Side-chain swaps in a minibinder against an Nmd3 N-terminal domain-containing protein

The target was an Nmd3 N-terminal domain-containing protein from a Candidatus Woesearchaeota archaeon, or possibly one domain of it. Its site comprised a helix face, neighboring strands and adjoining loops. All structures and outcomes were computed rather than measured, so every binding effect is a prediction.

Target sequence: MVKSIEGKHIEYYEAILQLREITDEILEFVEKEIKKAQIHVAKIKEVVNGYDFYLADNSFTRQLGRKLQGKFYGEVLLTTSLVGRKKDKDLHRFTVLFRGINYSKGDLVEYRGEKYLVRGLGQEILLQQPETGRKVNVKWKNNREVKKRSS

Starting 63-residue binder: QITIELYFSDSLQFFVIRLIRLLRRGGIDRDLFFDFLRKIRESGDERTERIERELLEAFRRSR

Modelled complex:
Amino acid sequence: MVKSIEGKHIEYYEAILQLREITDEILEFVEKEIKKAQIHVAKIKEVVNGYDFYLADNSFTRQLGRKLQGKFYGEVLLTTSLVGRKKDKDLHRFTVLFRGINYSKGDLVEYRGEKYLVRGLGQEILLQQPETGRKVNVKWKNNREVKKRSS
Amino acid sequence: QITIELYFSDSLQFFVIRLIRLLRRGGIDRDLFFDFLRKIRESGDERTERIERELLEAFRRSR
């Protein structure tokens, strides 16, 4: 029995964790955190290149998003939506997206039509053109524009 | 392509996800695949019939 659904239907959820472009290691981490916190998972939906986890606890899901960002390279996006009202209180659903990456330091990537080497992964993605030495910092919110190349 | 909604216990949910990932990568052994299906059936969760059919369908396509 998990404590987050006490007194609620087994389909109850408050938040959605969206995982995209993840590894088995990231999935194992998510499983470990959910089990440690005893968070009920109302359902899981497989989507292209990922999974949507329907979780019974908003605070846990937001915290898990921050843990994913701190432990793995990738984009984290938090959105909220108003889903109703009860007794003059707004009811909100949190959606946390974690989108991983398939490149690492030293890889050749394409960004906005030009080729770069990945020089660093940290607060931002640091890219450098091999032919000019010109550097560009890419914010994680724009990581989908960075595409791995083999040559 | 499986689109899966999992309403099982949390341990079964992650077990099924691992199986889906193995199927997507291809090359899962026939005996191993049916061992996994047996474990899903033996879980005692009444809601597994649909996922068993979907996993079988995905296995056939992966061959």

Target residues are labeled as such below; all others belong to the binder. Each design was built on the best one so far, the incumbent.

1. Versus the starting binder, Thr3Arg + Leu6Ile + Ser9Pro was predicted to bind better. Thr3 had only grazed target Glu46, whereas the longer Arg3 lay against target Glu46, Val47 and Val48 and added a backbone hydrogen bond. Ile6 kept leucine's backbone pairing and packing with target Ile44, and position 9 made no steady contact either way. The new contacts pointed to Arg3, although no swap was isolated. All three were carried forward.

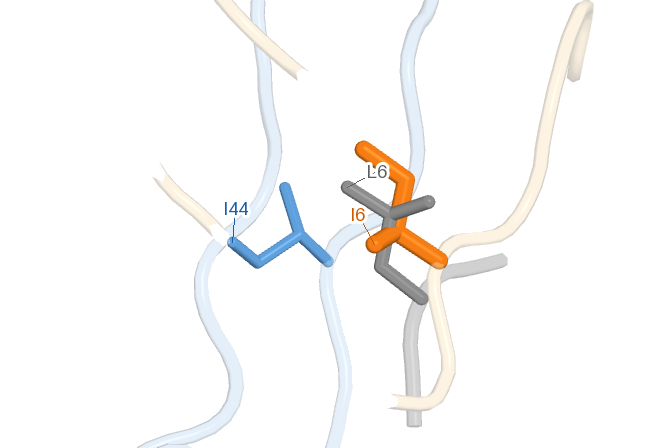
Leu6Ile beside target Ile44, with the old side chain gray, the new one orange and the target blue. The close-ups each come from a single predicted structure, whose polar contacts are dashed; some don't hold up in repeat predictions, and the text doesn't count them.

2. Once Ile4Pro + Arg21Met was in the sequence, predicted affinity was far lower. Ile4 had paired with the backbone of target Glu46, and Arg21 had formed a salt bridge with target Asp24. The variant could not be placed reliably. Proline lacks an amide hydrogen and may have disturbed the strand.

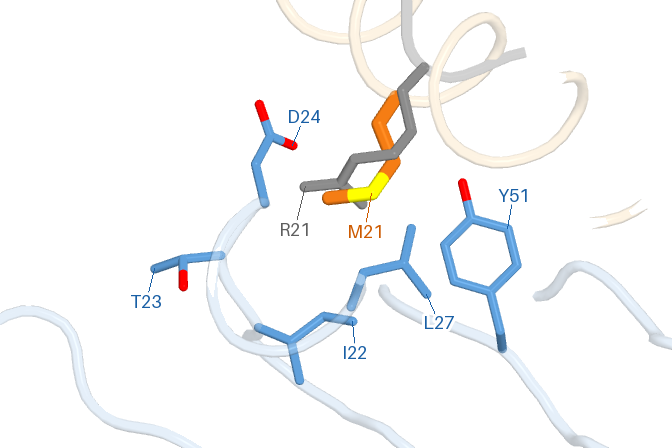
Arg21Met with target Ile22, Thr23, Asp24, Leu27 and Tyr51.

3. For the Gln13Asn + Phe14Ile variant, modeled binding strength shrank sharply. Gln13 had hydrogen-bonded to the backbone of target Val41, while Phe14 had rested on target Glu31, Ile34 and Phe53. No dependable pose emerged, but both smaller replacements may have fallen short of these partners.

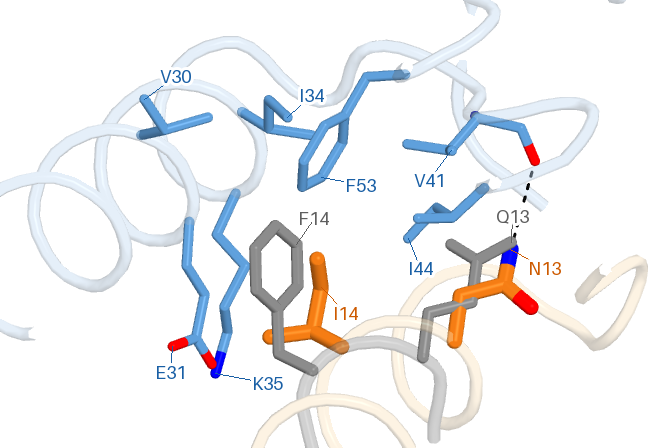
Gln13Asn + Phe14Ile near target Glu31, Ile34, Val41, Ile44 and Phe53.

4. Asp10Ser + Ile17Val was favorable for predicted binding. Ser10 gave up a hydrogen bond to target His40. Val17 stayed against target Leu27, Ile44 and Tyr51 but no longer reached target Phe53, and Tyr7 left target Lys43. These losses did not explain the gain, though a smaller residue may have fitted the hydrophobic patch more easily. This design became the incumbent.

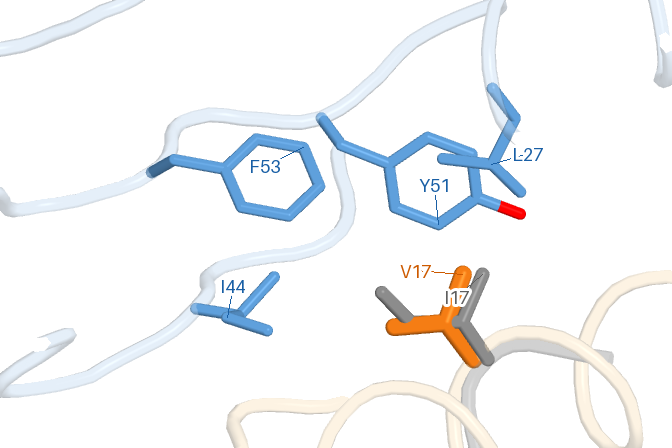
Ile17Val among target Leu27, Ile44, Tyr51 and Phe53.

5. Versus the incumbent, Ile4Pro + Phe15Ala + Arg21Met was predicted to bind far worse. Pro4 kept only part of the hydrogen bonding to target Glu46. Met21 traded the salt bridge for packing against target Ile22 and Thr23. Position 15 had no steady target contact, so any effect there was probably indirect.

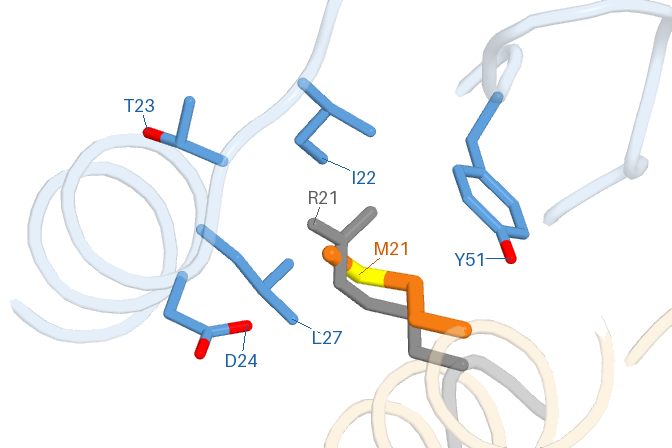
Arg21Met beside target Ile22, Thr23, Asp24 and Tyr51.

6. With Ile4Val + Val17Leu + Arg24Lys in place, computed affinity was much lower. The replaced residues had supplied strand pairing, hydrophobic packing and, from Arg24, a salt bridge to target Glu46. Leucine may have crowded the patch around target Leu27, but without a trustworthy pose the cause stayed open.

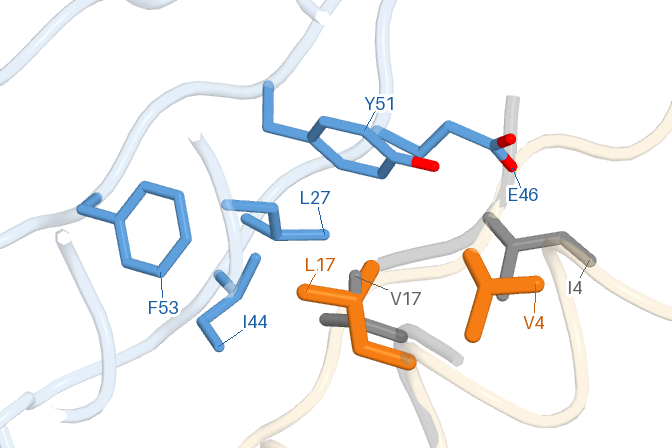
Ile4Val + Val17Leu with target Leu27, Ile44, Glu46, Tyr51 and Phe53.

7. For Ile4Asp + Glu5Trp, expected binding strength fell steeply. Asp4 lost the hydrogen bonds to target Glu46, Trp5 lost glutamate's packing against target Lys45, and Ile6 no longer packed against target Ile44. Aspartate, a poor strand former placed near an acidic partner, plausibly loosened the pairing, though the bulky tryptophan could have contributed.

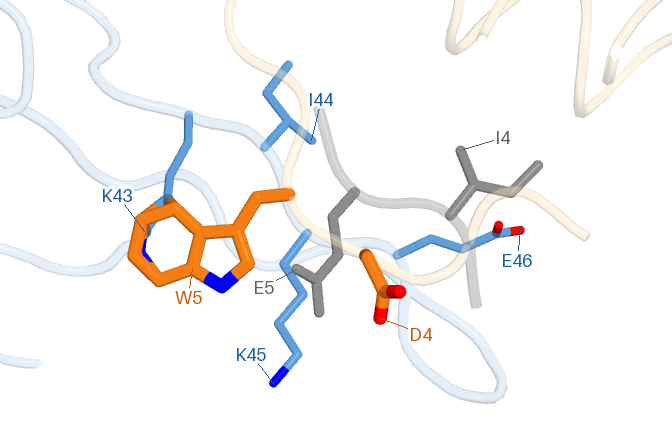
Ile4Asp + Glu5Trp along target Lys43 through Glu46.

8. Arg3Tyr + Pro9Thr was about neutral for predicted binding. Tyr3 covered target Glu46 and Val47 as arginine had, and also reached target Val48. Thr9, like proline, leaned on target His40. Similar packing apparently sufficed without a charge at position 3, and the incumbent was retained.

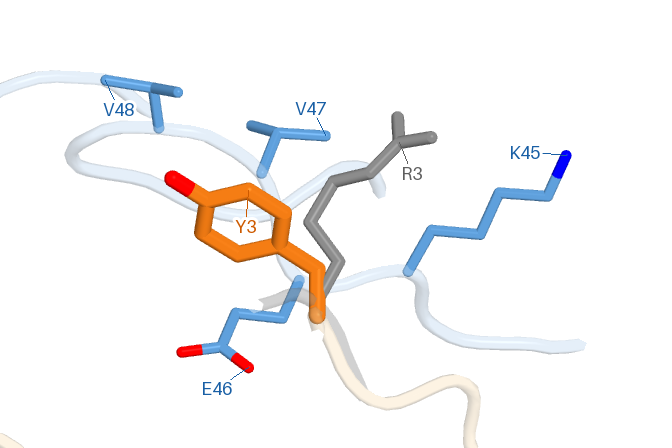
Arg3Tyr along target Lys45 through Val48.

9. Against the incumbent, Ile4Lys + Arg25Asn was predicted to bind much worse. No reliable complex was obtained. Neutral asparagine could not reproduce the salt bridge from Arg25 to target Asp24, and lysine may have supported the strand opposite target Glu46 less well than isoleucine.

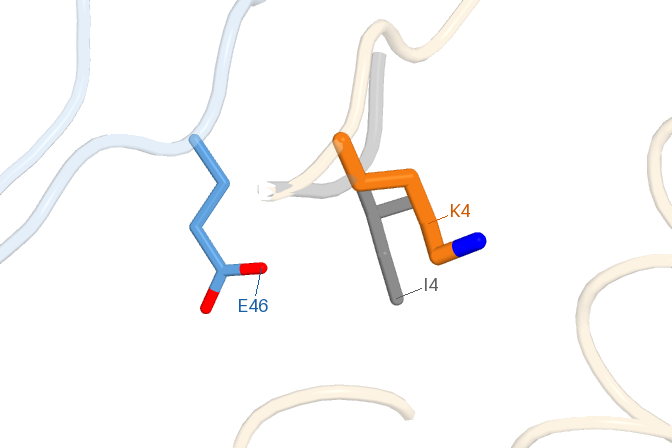
Ile4Lys beside target Glu46.

10. Once Arg3Asn + Ile6Asp was introduced, modeled affinity was lower. Asn3 lost the packing against target Glu46 and Val47, and Asp6 left target Ile44. The strand slipped by two residues, pairing Ile2 with target Glu46 and Ile4 with target Ile44. This suggested that target Ile44 preferred a hydrophobic neighbor to a carboxylate.

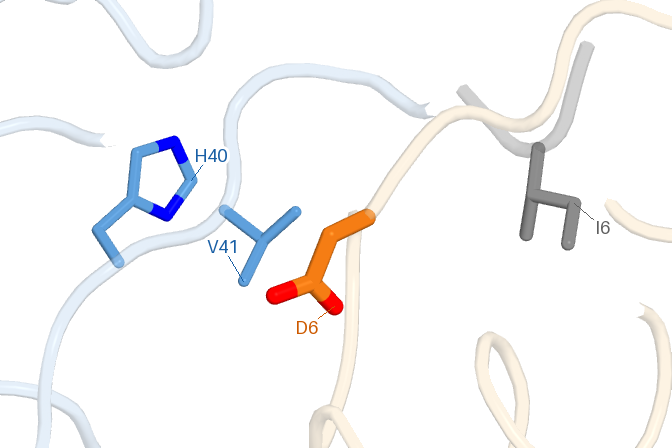
Ile6Asp near target His40 and Val41, with the old binder laid onto the new pose.

11. For the Ile4Val + Gln13Gly + Ile20Leu variant, predicted binding weakened. Val4 kept its backbone pairing with target Glu46 but lost a further hydrogen bond, while Leu20 touched that residue as isoleucine had. Gly13 surrendered the hydrogen bond to target Val41 and most of glutamine's packing, and may also have destabilized the helix.

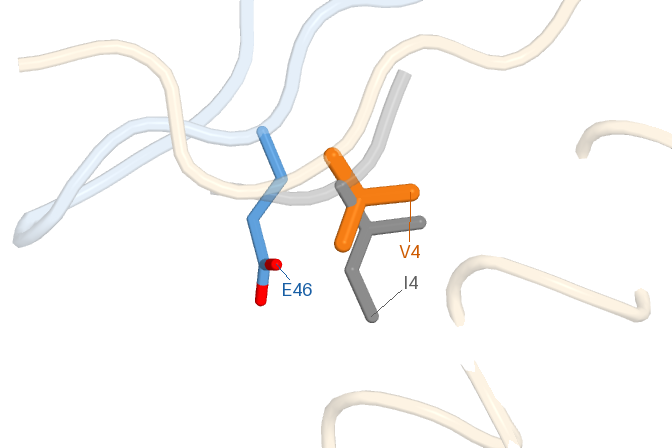
Ile4Val beside target Glu46.

12. Arg21Met + Arg30Ala was favorable for computed binding, and both swaps were kept. Met21 gave up the salt bridge to target Asp24, stayed on target Tyr51 and reached target Ile22, surfaces suited to a flexible nonpolar chain. Ile20 gained contact with target Tyr51, and Pro9 with target Ala42. Position 30 made no steady contact, leaving Met21 the likelier contributor and suggesting that designs 2 and 5 had suffered from their other swaps.

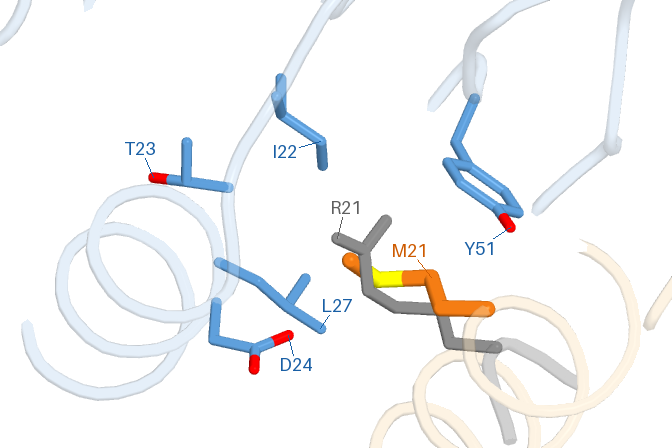
Arg21Met among target Ile22, Asp24, Leu27 and Tyr51.

13. Versus the new incumbent, Ile4Arg + Arg24Lys was predicted to bind far worse. Arg4 kept the backbone pairing with target Glu46 and gained a salt bridge to it, while Lys24 preserved the existing one. However, Pro9 lost contact with target Ile10, His40 and Ala42, hinting at a shift that the added charge pair could not offset.

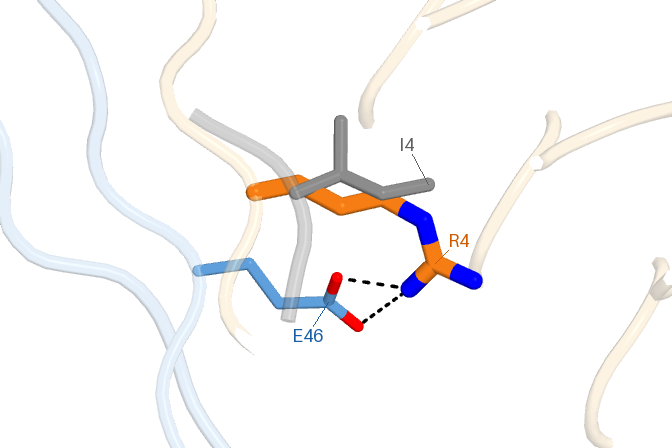
Ile4Arg beside target Glu46.

14. With Gln13Ala + Ile20Leu in the sequence, expected affinity was far lower. Leu20 retained the contacts with target Glu46 and Tyr51, but Ala13 lost target Val41 and merely brushed target Ile44. Pro9 also lost some packing. Because alanine suits helices, the missing glutamine contacts offered a better shared explanation for designs 11 and 14 than helix instability, although both also carried Leu20.

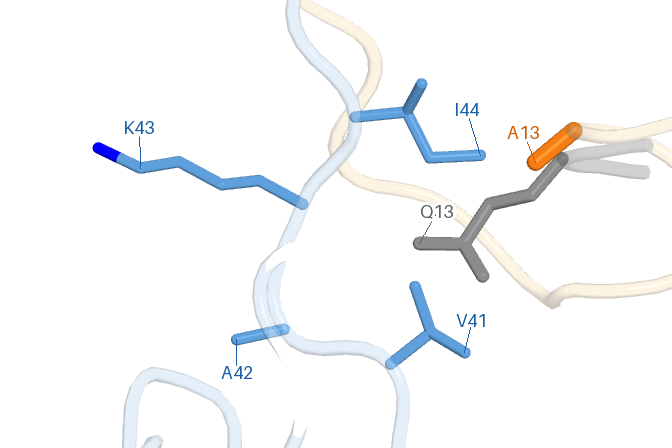
Gln13Ala facing target Val41 through Ile44.

15. For Ile4Pro + Tyr7His + Ser62Asn, modeled binding strength dropped greatly. His7 settled against target Lys43, which tyrosine had only skimmed, and position 62 had no steady contact. Pro4 again reduced the hydrogen bonding to target Glu46, and Pro9 lost its packing, consistent with a displaced strand and loop.

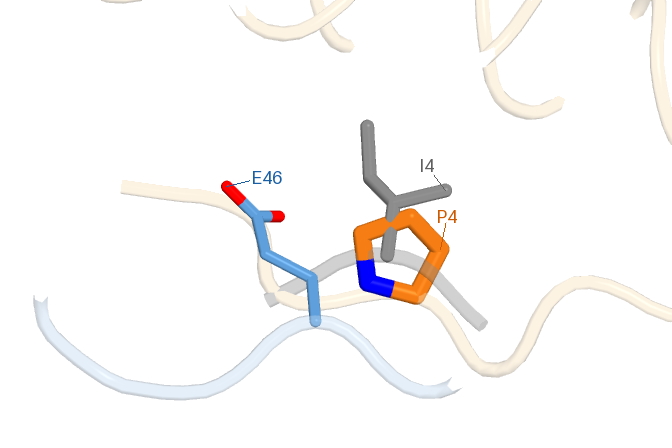
Ile4Pro beside target Glu46.

16. Tyr7Gln + Gln13Glu + Phe14Tyr was strongly unfavorable for predicted binding. The pose was too uncertain to interpret. Tyr7 had made only glancing contacts, making the other swaps likelier causes. Charged glutamate could not replace glutamine as a hydrogen-bond donor to target Val41, and tyrosine added a hydroxyl where Phe14 had met target Leu27, Glu31 and Phe53.

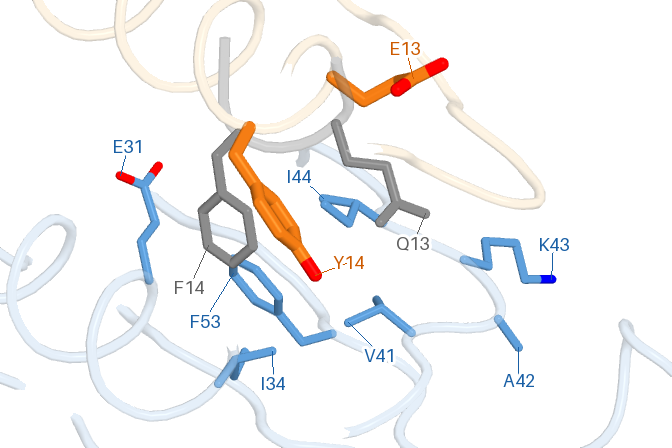
Gln13Glu + Phe14Tyr near target Glu31, Ile34, Val41, Ile44 and Phe53.

Design 12 was the best overall, with a confidently modeled interface and far better predicted binding than the start. It carried Thr3Arg + Leu6Ile + Ser9Pro + Asp10Ser + Ile17Val + Arg21Met + Arg30Ala.

Final sequence: QIRIEIYFPSSLQFFVVRLIMLLRRGGIDADLFFDFLRKIRESGDERTERIERELLEAFRRSR

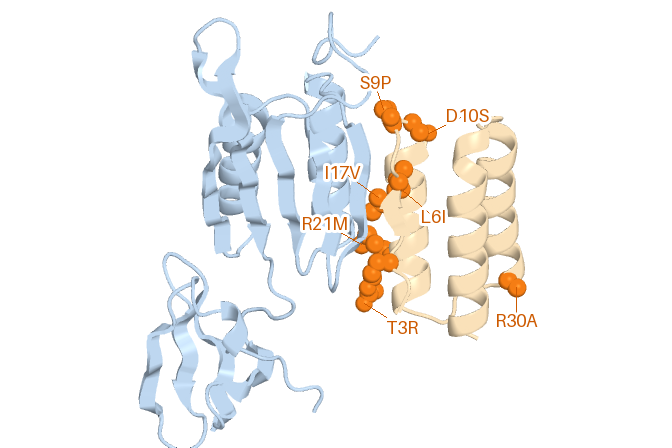
The final complex, with the target pale blue, the binder pale orange and side chains that differ from the start as orange spheres.

The predictions favored a binder strand paired with target Glu46 and Ile44 through Ile4 and Ile6, flanked by a large side chain at position 3 and proline or threonine at 9. On the helix, they favored a long amide at 13 reaching target Val41, with nonpolar Phe14, Val17, Ile20 and Met21 covering the patch around target Leu27, Ile44, Tyr51 and Phe53. Arg18, Arg24 and Arg25 complemented target Glu31, Glu46 and Asp24, respectively.

The predictions disfavored every design that replaced Ile4, Gln13, Phe14, Arg24 or Arg25, or put aspartate in the strand. Ile4 bonded through its backbone, so its side chain probably served to hold the strand in shape. Because swaps always came in groups, each single-position preference remained an inference.